Side-chain replacements in a nanobody against toxin YoeB

The target is toxin YoeB from Epilithonimonas: MARRRKLNWQFEAQQDRKEIFQYWNKKNKSKEYSKRLNQLFRRKTEALKDFPYNGHTTNLENVRVLVIEKYLIVYEIFEQEVLISRIWDGRRNPEILKLK

The starting nanobody, numbered sequentially along its chain: EVQLVESGGGLVQAGGSLRLFCAASGFTISDYNMAWLRQAPGKRREWVAYIYTDGTTYYADSVRDRFTISRDNAKNTVSLQMNSLKPEDTAIYFCAASTFYLGGLIFVEPLFEHWGQGTQVTVSS

Computed backbone of the complex, before any changes:
Amino acid sequence: MARRRKLNWQFEAQQDRKEIFQYWNKKNKSKEYSKRLNQLFRRKTEALKDFPYNGHTTNLENVRVLVIEKYLIVYEIFEQEVLISRIWDGRRNPEILKLK
Amino acid sequence: EVQLVESGGGLVQAGGSLRLFCAASGFTISDYNMAWLRQAPGKRREWVAYIYTDGTTYYADSVRDRFTISRDNAKNTVSLQMNSLKPEDTAIYFCAASTFYLGGLIFVEPLFEHWGQGTQVTVSS
Repeated sequence: MARRRKLNWQFEAQQDRKEIFQYWNKKNKSKEYSKRLNQLFRRKTEALKDFPYNGHTTNLENVRVLVIEKYLIVYEIFEQEVLISRIWDGRRNPEILKLK
Repeated sequence: EVQLVESGGGLVQAGGSLRLFCAASGFTISDYNMAWLRQAPGKRREWVAYIYTDGTTYYADSVRDRFTISRDNAKNTVSLQMNSLKPEDTAIYFCAASTFYLGGLIFVEPLFEHWGQGTQVTVSS
């Protein structure tokens, strides 16, 4: 039985991440912040392979949230994987979570 | 100095009503989503109600239809009307503020940027 879960990114989360980086690259006219943010996203999400329960709890037993800067990274814990489901700016209305 | 100050707590018999108030100073609540949370003896802190800047409200299932959260941005206050009180509602009630929209992810405690000291509500049977 595997002790360490695999880390996978749902298509929507990959798109969420891309849009976040595009926004900052355009606003700042530089990739510096998005590169730092990406490194932080990767480090924190990779840690979930070993420590899947480190994120904040939610109303759903198998769903947790990492808070990185002002972004909420929603992930689901399954027996053999951690699935990154969505990333969104925490300043946006959560009705966005109902898409998909 | 940023402060949230709760008031209106006390002792009440089951079936009764109580209204809590939260007064903010040092910041304007119009820019903040506001919440009430509670912590019963020996229990984890739980959220009770949340009101967004646009007036949209959310309630924990245990208090739905009995409690009403309201905000008055002109007076810089938030209130919690508690009706049909039960002994299970006995807790310290906290007012808190966040710039985050927490929807279905309501209990993310580190995202609350300002907290009150709490006010005790005791419901006797």

No experiments stand behind these structures and binding outcomes; all are computed predictions.

Would Phe107Pro, in the binder's CDR3 loop, strengthen its grip on the target? No, the predicted grip weakens. Proline removes an aromatic ring and restricts the backbone, but neither version can be placed reliably on the target, so contacts cannot explain the result. The starting sequence remains the working design.

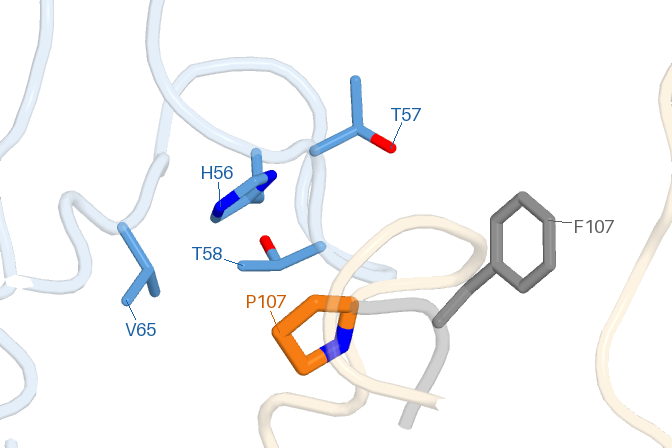
Phe107Pro, with the old side chain in gray, the new one in orange, and target His56, Thr57, Thr58 and Val65 in blue. In every panel, a dashed line is a polar contact in that particular model; some don't hold up in repeat predictions, and the text doesn't count them.

Is the variant with Gly103Leu, also in CDR3, predicted to bind less well than the working design? No, better binding is predicted. The nanobody now takes a defined position, with Leu103 against target Arg86 and Trp88. Leucine probably supplies the nonpolar surface that glycine cannot offer these large side chains. The replacement is carried forward.

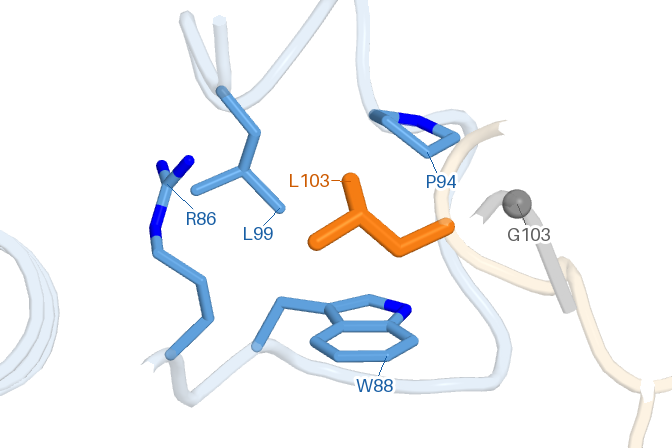
Gly103Leu with target Arg86, Trp88, Pro94 and Leu99.

In the model, does Tyr101Lys in CDR3 tighten or loosen the complex? It loosens it greatly. Tyr101 lies along target Arg91, Arg92, Asn93 and Pro94, while its backbone hydrogen-bonds to Trp88 and Gly90. With lysine, no dependable arrangement emerges. Losing the broad ring may be the cause, perhaps compounded by a positive charge near two arginines.

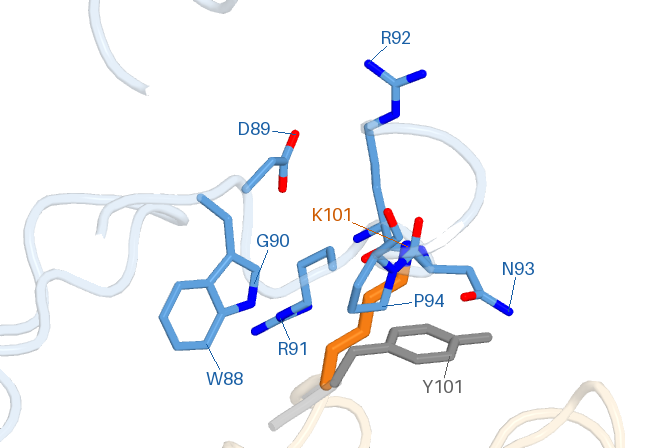
Tyr101Lys beside the target stretch from Trp88 to Pro94.

Does Tyr101Ser give the target a stronger partner than the working design? No, a far weaker one is predicted, with no clear docking position. Serine keeps a hydroxyl but cannot cover target Arg91 through Pro94, which suggests that a hydroxyl alone cannot do tyrosine's job.

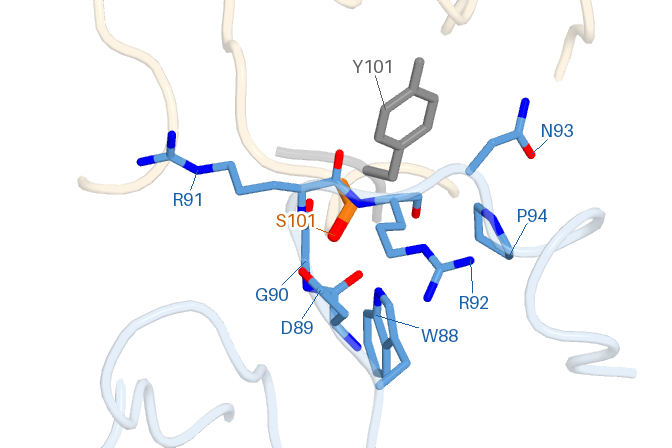
Tyr101Ser with target residues Trp88 through Pro94.

Is Phe107Ala bad news for binding? Yes, predicted binding suffers badly. In the working design, Phe107 rests against target Asn59 and hydrogen-bonds to it through the backbone. Alanine could in principle keep those bonds, yet its complex is poorly defined, so the ring may help hold the loop in shape.

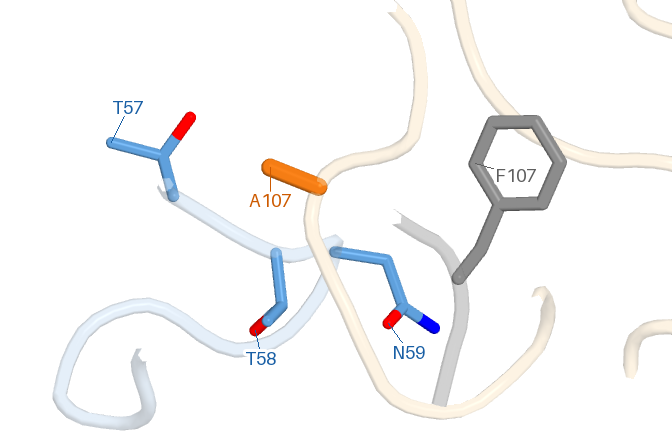
Phe107Ala near target Thr57, Thr58 and Asn59.

Would Leu111Phe, late in CDR3, strengthen the grip? No, the modelled grip is much weaker. Leu111 makes a hydrophobic contact with target Leu72, whereas the variant has no trustworthy placement. Phenylalanine is also nonpolar, so its larger, flatter shape is the likelier problem.

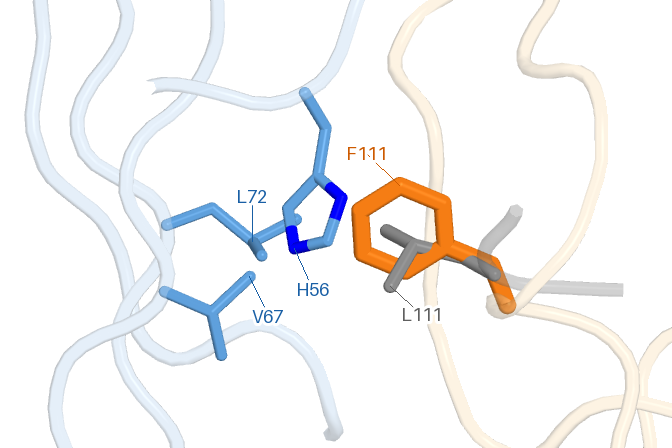
Leu111Phe with target His56, Val67 and Leu72.

Would the Leu103Ile variant be expected to bind less well than the working design? Yes, weaker binding is predicted. Isoleucine keeps the contact with target Trp88 but trades Arg86 for Pro94 and Leu99. Branching closer to the backbone may suit this surface less well, and Leu103 stays.

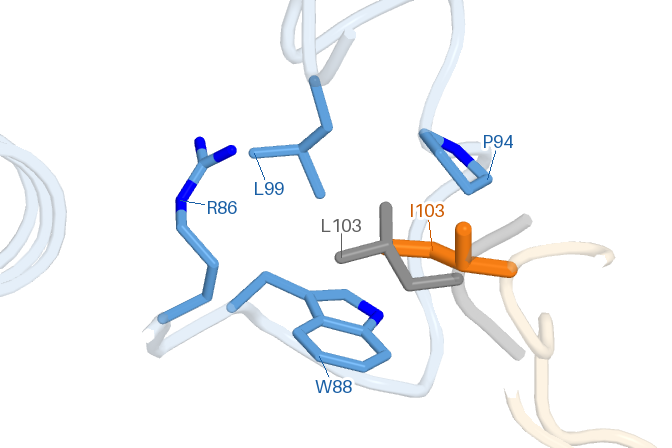
Leu103Ile among target Arg86, Trp88, Pro94 and Leu99.

Does Tyr101Leu tighten or loosen the computed complex? It loosens it severely. The tyrosine's packing along target Arg91 to Pro94 gives way to an uncertain arrangement. Taken with lysine and serine, this implies that the site favors an aromatic ring over mere hydrophobic bulk.

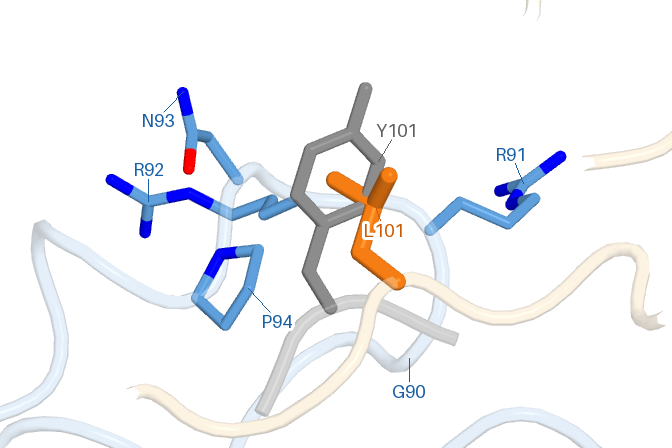
Tyr101Leu alongside target Gly90 through Pro94.

Does Phe107Thr make the nanobody a stronger partner? No, a much weaker one is predicted. The hydrogen bonds and packing at target Asn59 can no longer be assigned, because the binder's position is unclear. Like alanine, threonine may be too small to stand in for the ring.

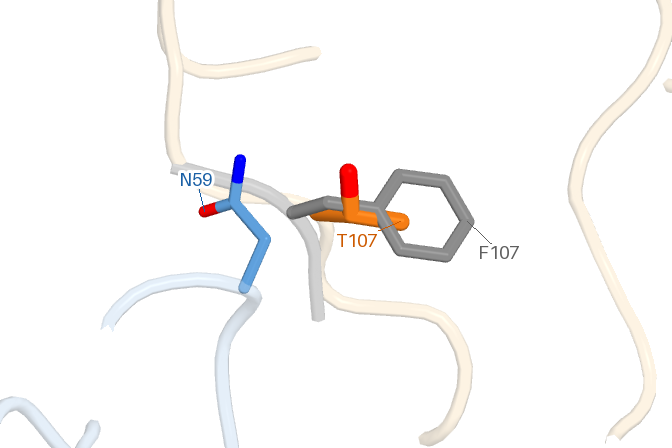
Phe107Thr beside target Asn59.

Does Thr99Tyr, early in CDR3, spell trouble for binding? Yes, predicted binding falls steeply. The binder's Thr99 only grazes target Gly90 and Arg91, yet with tyrosine the model finds no convincing fit. The bulky ring may crowd the loop, though such light contacts do not establish a cause.

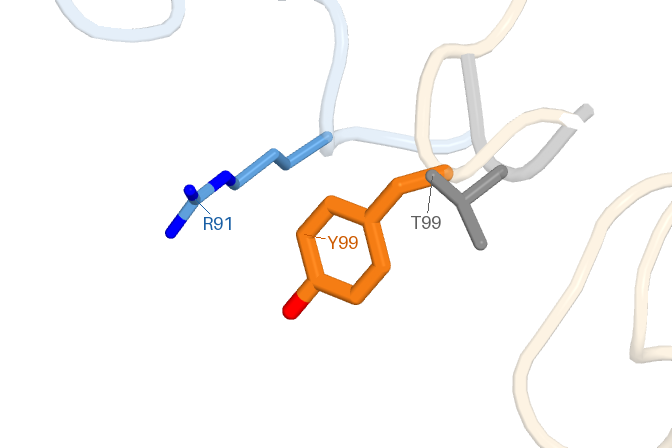
Thr99Tyr near target Arg91.

Would Phe107Ser strengthen the binder's hold? No, the predicted hold weakens sharply. Phenylalanine's association with target Asn59 again gives way to an unresolved complex. Proline, alanine, threonine and serine all fare worse here, consistent with the ring supporting the backbone's hydrogen bonds.

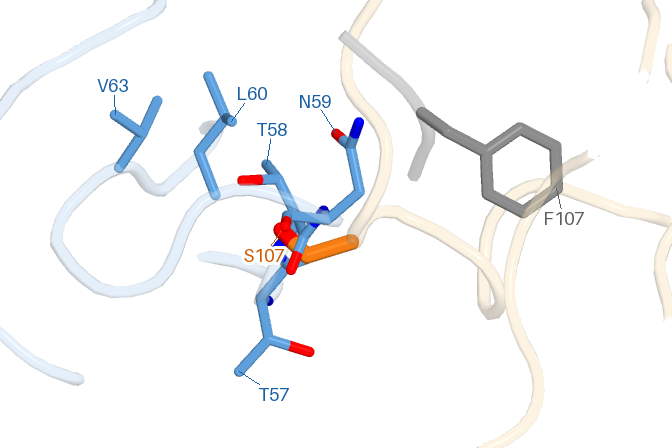
Phe107Ser with target Thr57 through Leu60, and Val63.

Is weaker binding predicted for Phe100Trp in CDR3? No, better binding is expected. Tryptophan retains phenylalanine's contacts with target Leu72, Gly90 and Arg91 and also reaches Val67 and Lys70, while the binder's Tyr101 gains packing against target Gly90. The larger ring system appears to fill this patch more fully. Trp100 joins Leu103 in the working design.

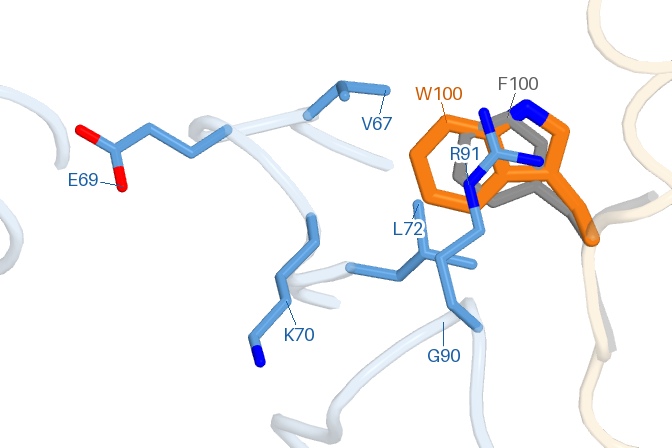
Phe100Trp amid target Val67, Glu69, Lys70, Leu72, Gly90 and Arg91.

In the model, does Leu105Gly, midway along CDR3, tighten or loosen the complex? It tightens it. Both residues make a backbone hydrogen bond to target Asn59, so the contacts do not explain the gain. Glycine may let the loop turn more easily while removing a side chain that did no packing on the target. Gly105 is kept.

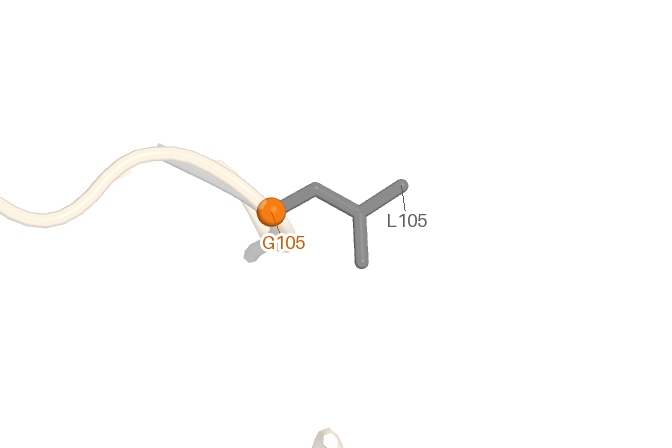
Close-up of Leu105Gly, with no target residue near enough to be drawn.

Does Ile106Trp, next along the loop, give the target a stronger partner? No, a far weaker one is predicted. Ile106 sits against target Thr58 and Val74; tryptophan keeps Val74, loses Thr58 and reaches Val63 and Trp88. The binder's Arg44 also gains a salt bridge to target Glu61. The large ring may shift the binder's seating, and in this round the new contacts do not compensate.

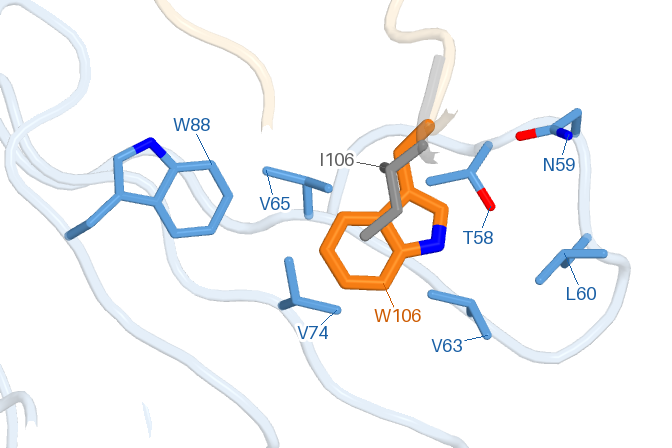
Ile106Trp with target residues including Thr58, Val63, Val74 and Trp88.

Is Trp100Tyr bad news for binding? Yes, predicted binding declines. Tyrosine still touches target Leu72 and Gly90 but gives up Val67, Lys70 and Arg91, and the binder's Tyr101 loses its packing against Gly90. As with phenylalanine, a single ring seems to cover less of the patch, so Trp100 stays.

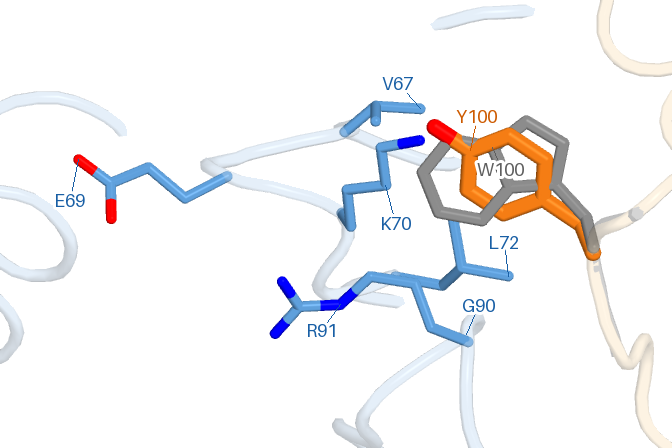
Trp100Tyr with target Val67, Glu69, Lys70, Leu72, Gly90 and Arg91.

Would Tyr101Asp strengthen the grip? No, the computed grip is far weaker, and the binder's placement becomes uncertain. A negative charge might seem suited to target Arg91 and Arg92, but aspartate cannot reproduce tyrosine's spread from Gly90 to Pro94. The missing ring is again the likely cause.

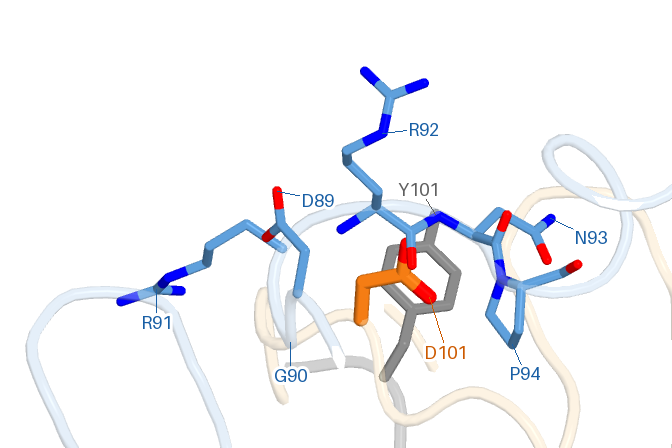
Tyr101Asp beside target Asp89 through Pro94.

Would the variant with Pro110Ala, in CDR3, be expected to bind less well than the working design? No, better binding is predicted. Both residues lean on target His56, so the contacts leave the difference unexplained. Releasing proline's backbone constraint may help the loop settle. Ala110 is carried forward.

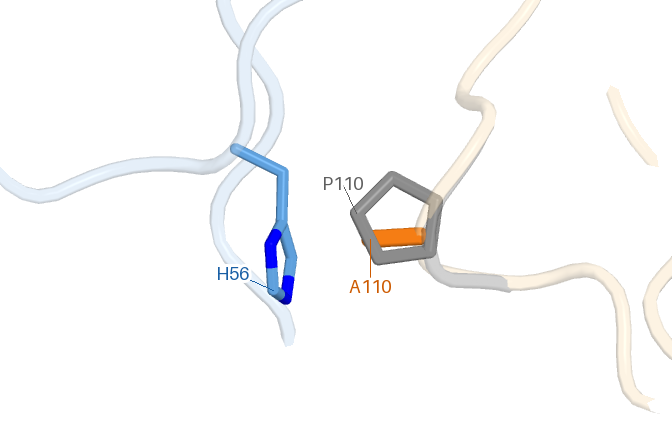
Pro110Ala next to target His56.

The best design of the series carries Phe100Trp+Gly103Leu+Leu105Gly+Pro110Ala. It has a confidently modelled interface and is predicted to bind far better than the start.

Its sequence is: EVQLVESGGGLVQAGGSLRLFCAASGFTISDYNMAWLRQAPGKRREWVAYIYTDGTTYYADSVRDRFTISRDNAKNTVSLQMNSLKPEDTAIYFCAASTWYLLGGIFVEALFEHWGQGTQVTVSS

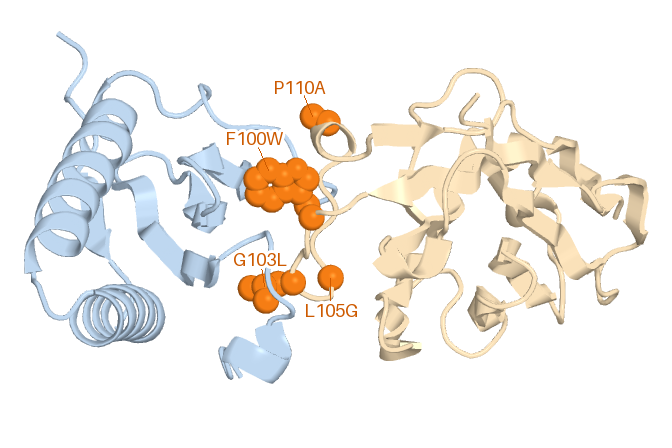
The whole final complex, with the target pale blue, the binder pale orange, and side chains that differ from the start as orange spheres.

Against YoeB, the predictions favor an interface carried mainly by CDR3. Position 100 does best with tryptophan, which spans target Val67, Lys70, Leu72, Gly90 and Arg91. Position 101 favors tyrosine along target Gly90 to Pro94, and position 103 favors leucine over glycine or isoleucine against Arg86, Trp88 and Pro94. The binder's Gly105 and Phe107 present backbone hydrogen bonds to target Asn59. Medium aliphatic side chains suit position 106, against target Thr58 and Val74, and position 111, against Leu72, while alanine outdoes proline at 110 beside target His56.

Other modelled contacts remain untested by replacement: the binder's Val108 meets target His56 and Val65, and in CDR2, Tyr52 rests on target Pro94 while Asp54 and Thr56 hydrogen-bond to target Asn93 and Glu95, respectively. Asp54 also lies near the like charge of Glu95. The predictions argue most strongly against removing the aromatic rings at binder positions 101 and 107, and against introducing bulky rings at 99, 106 or 111.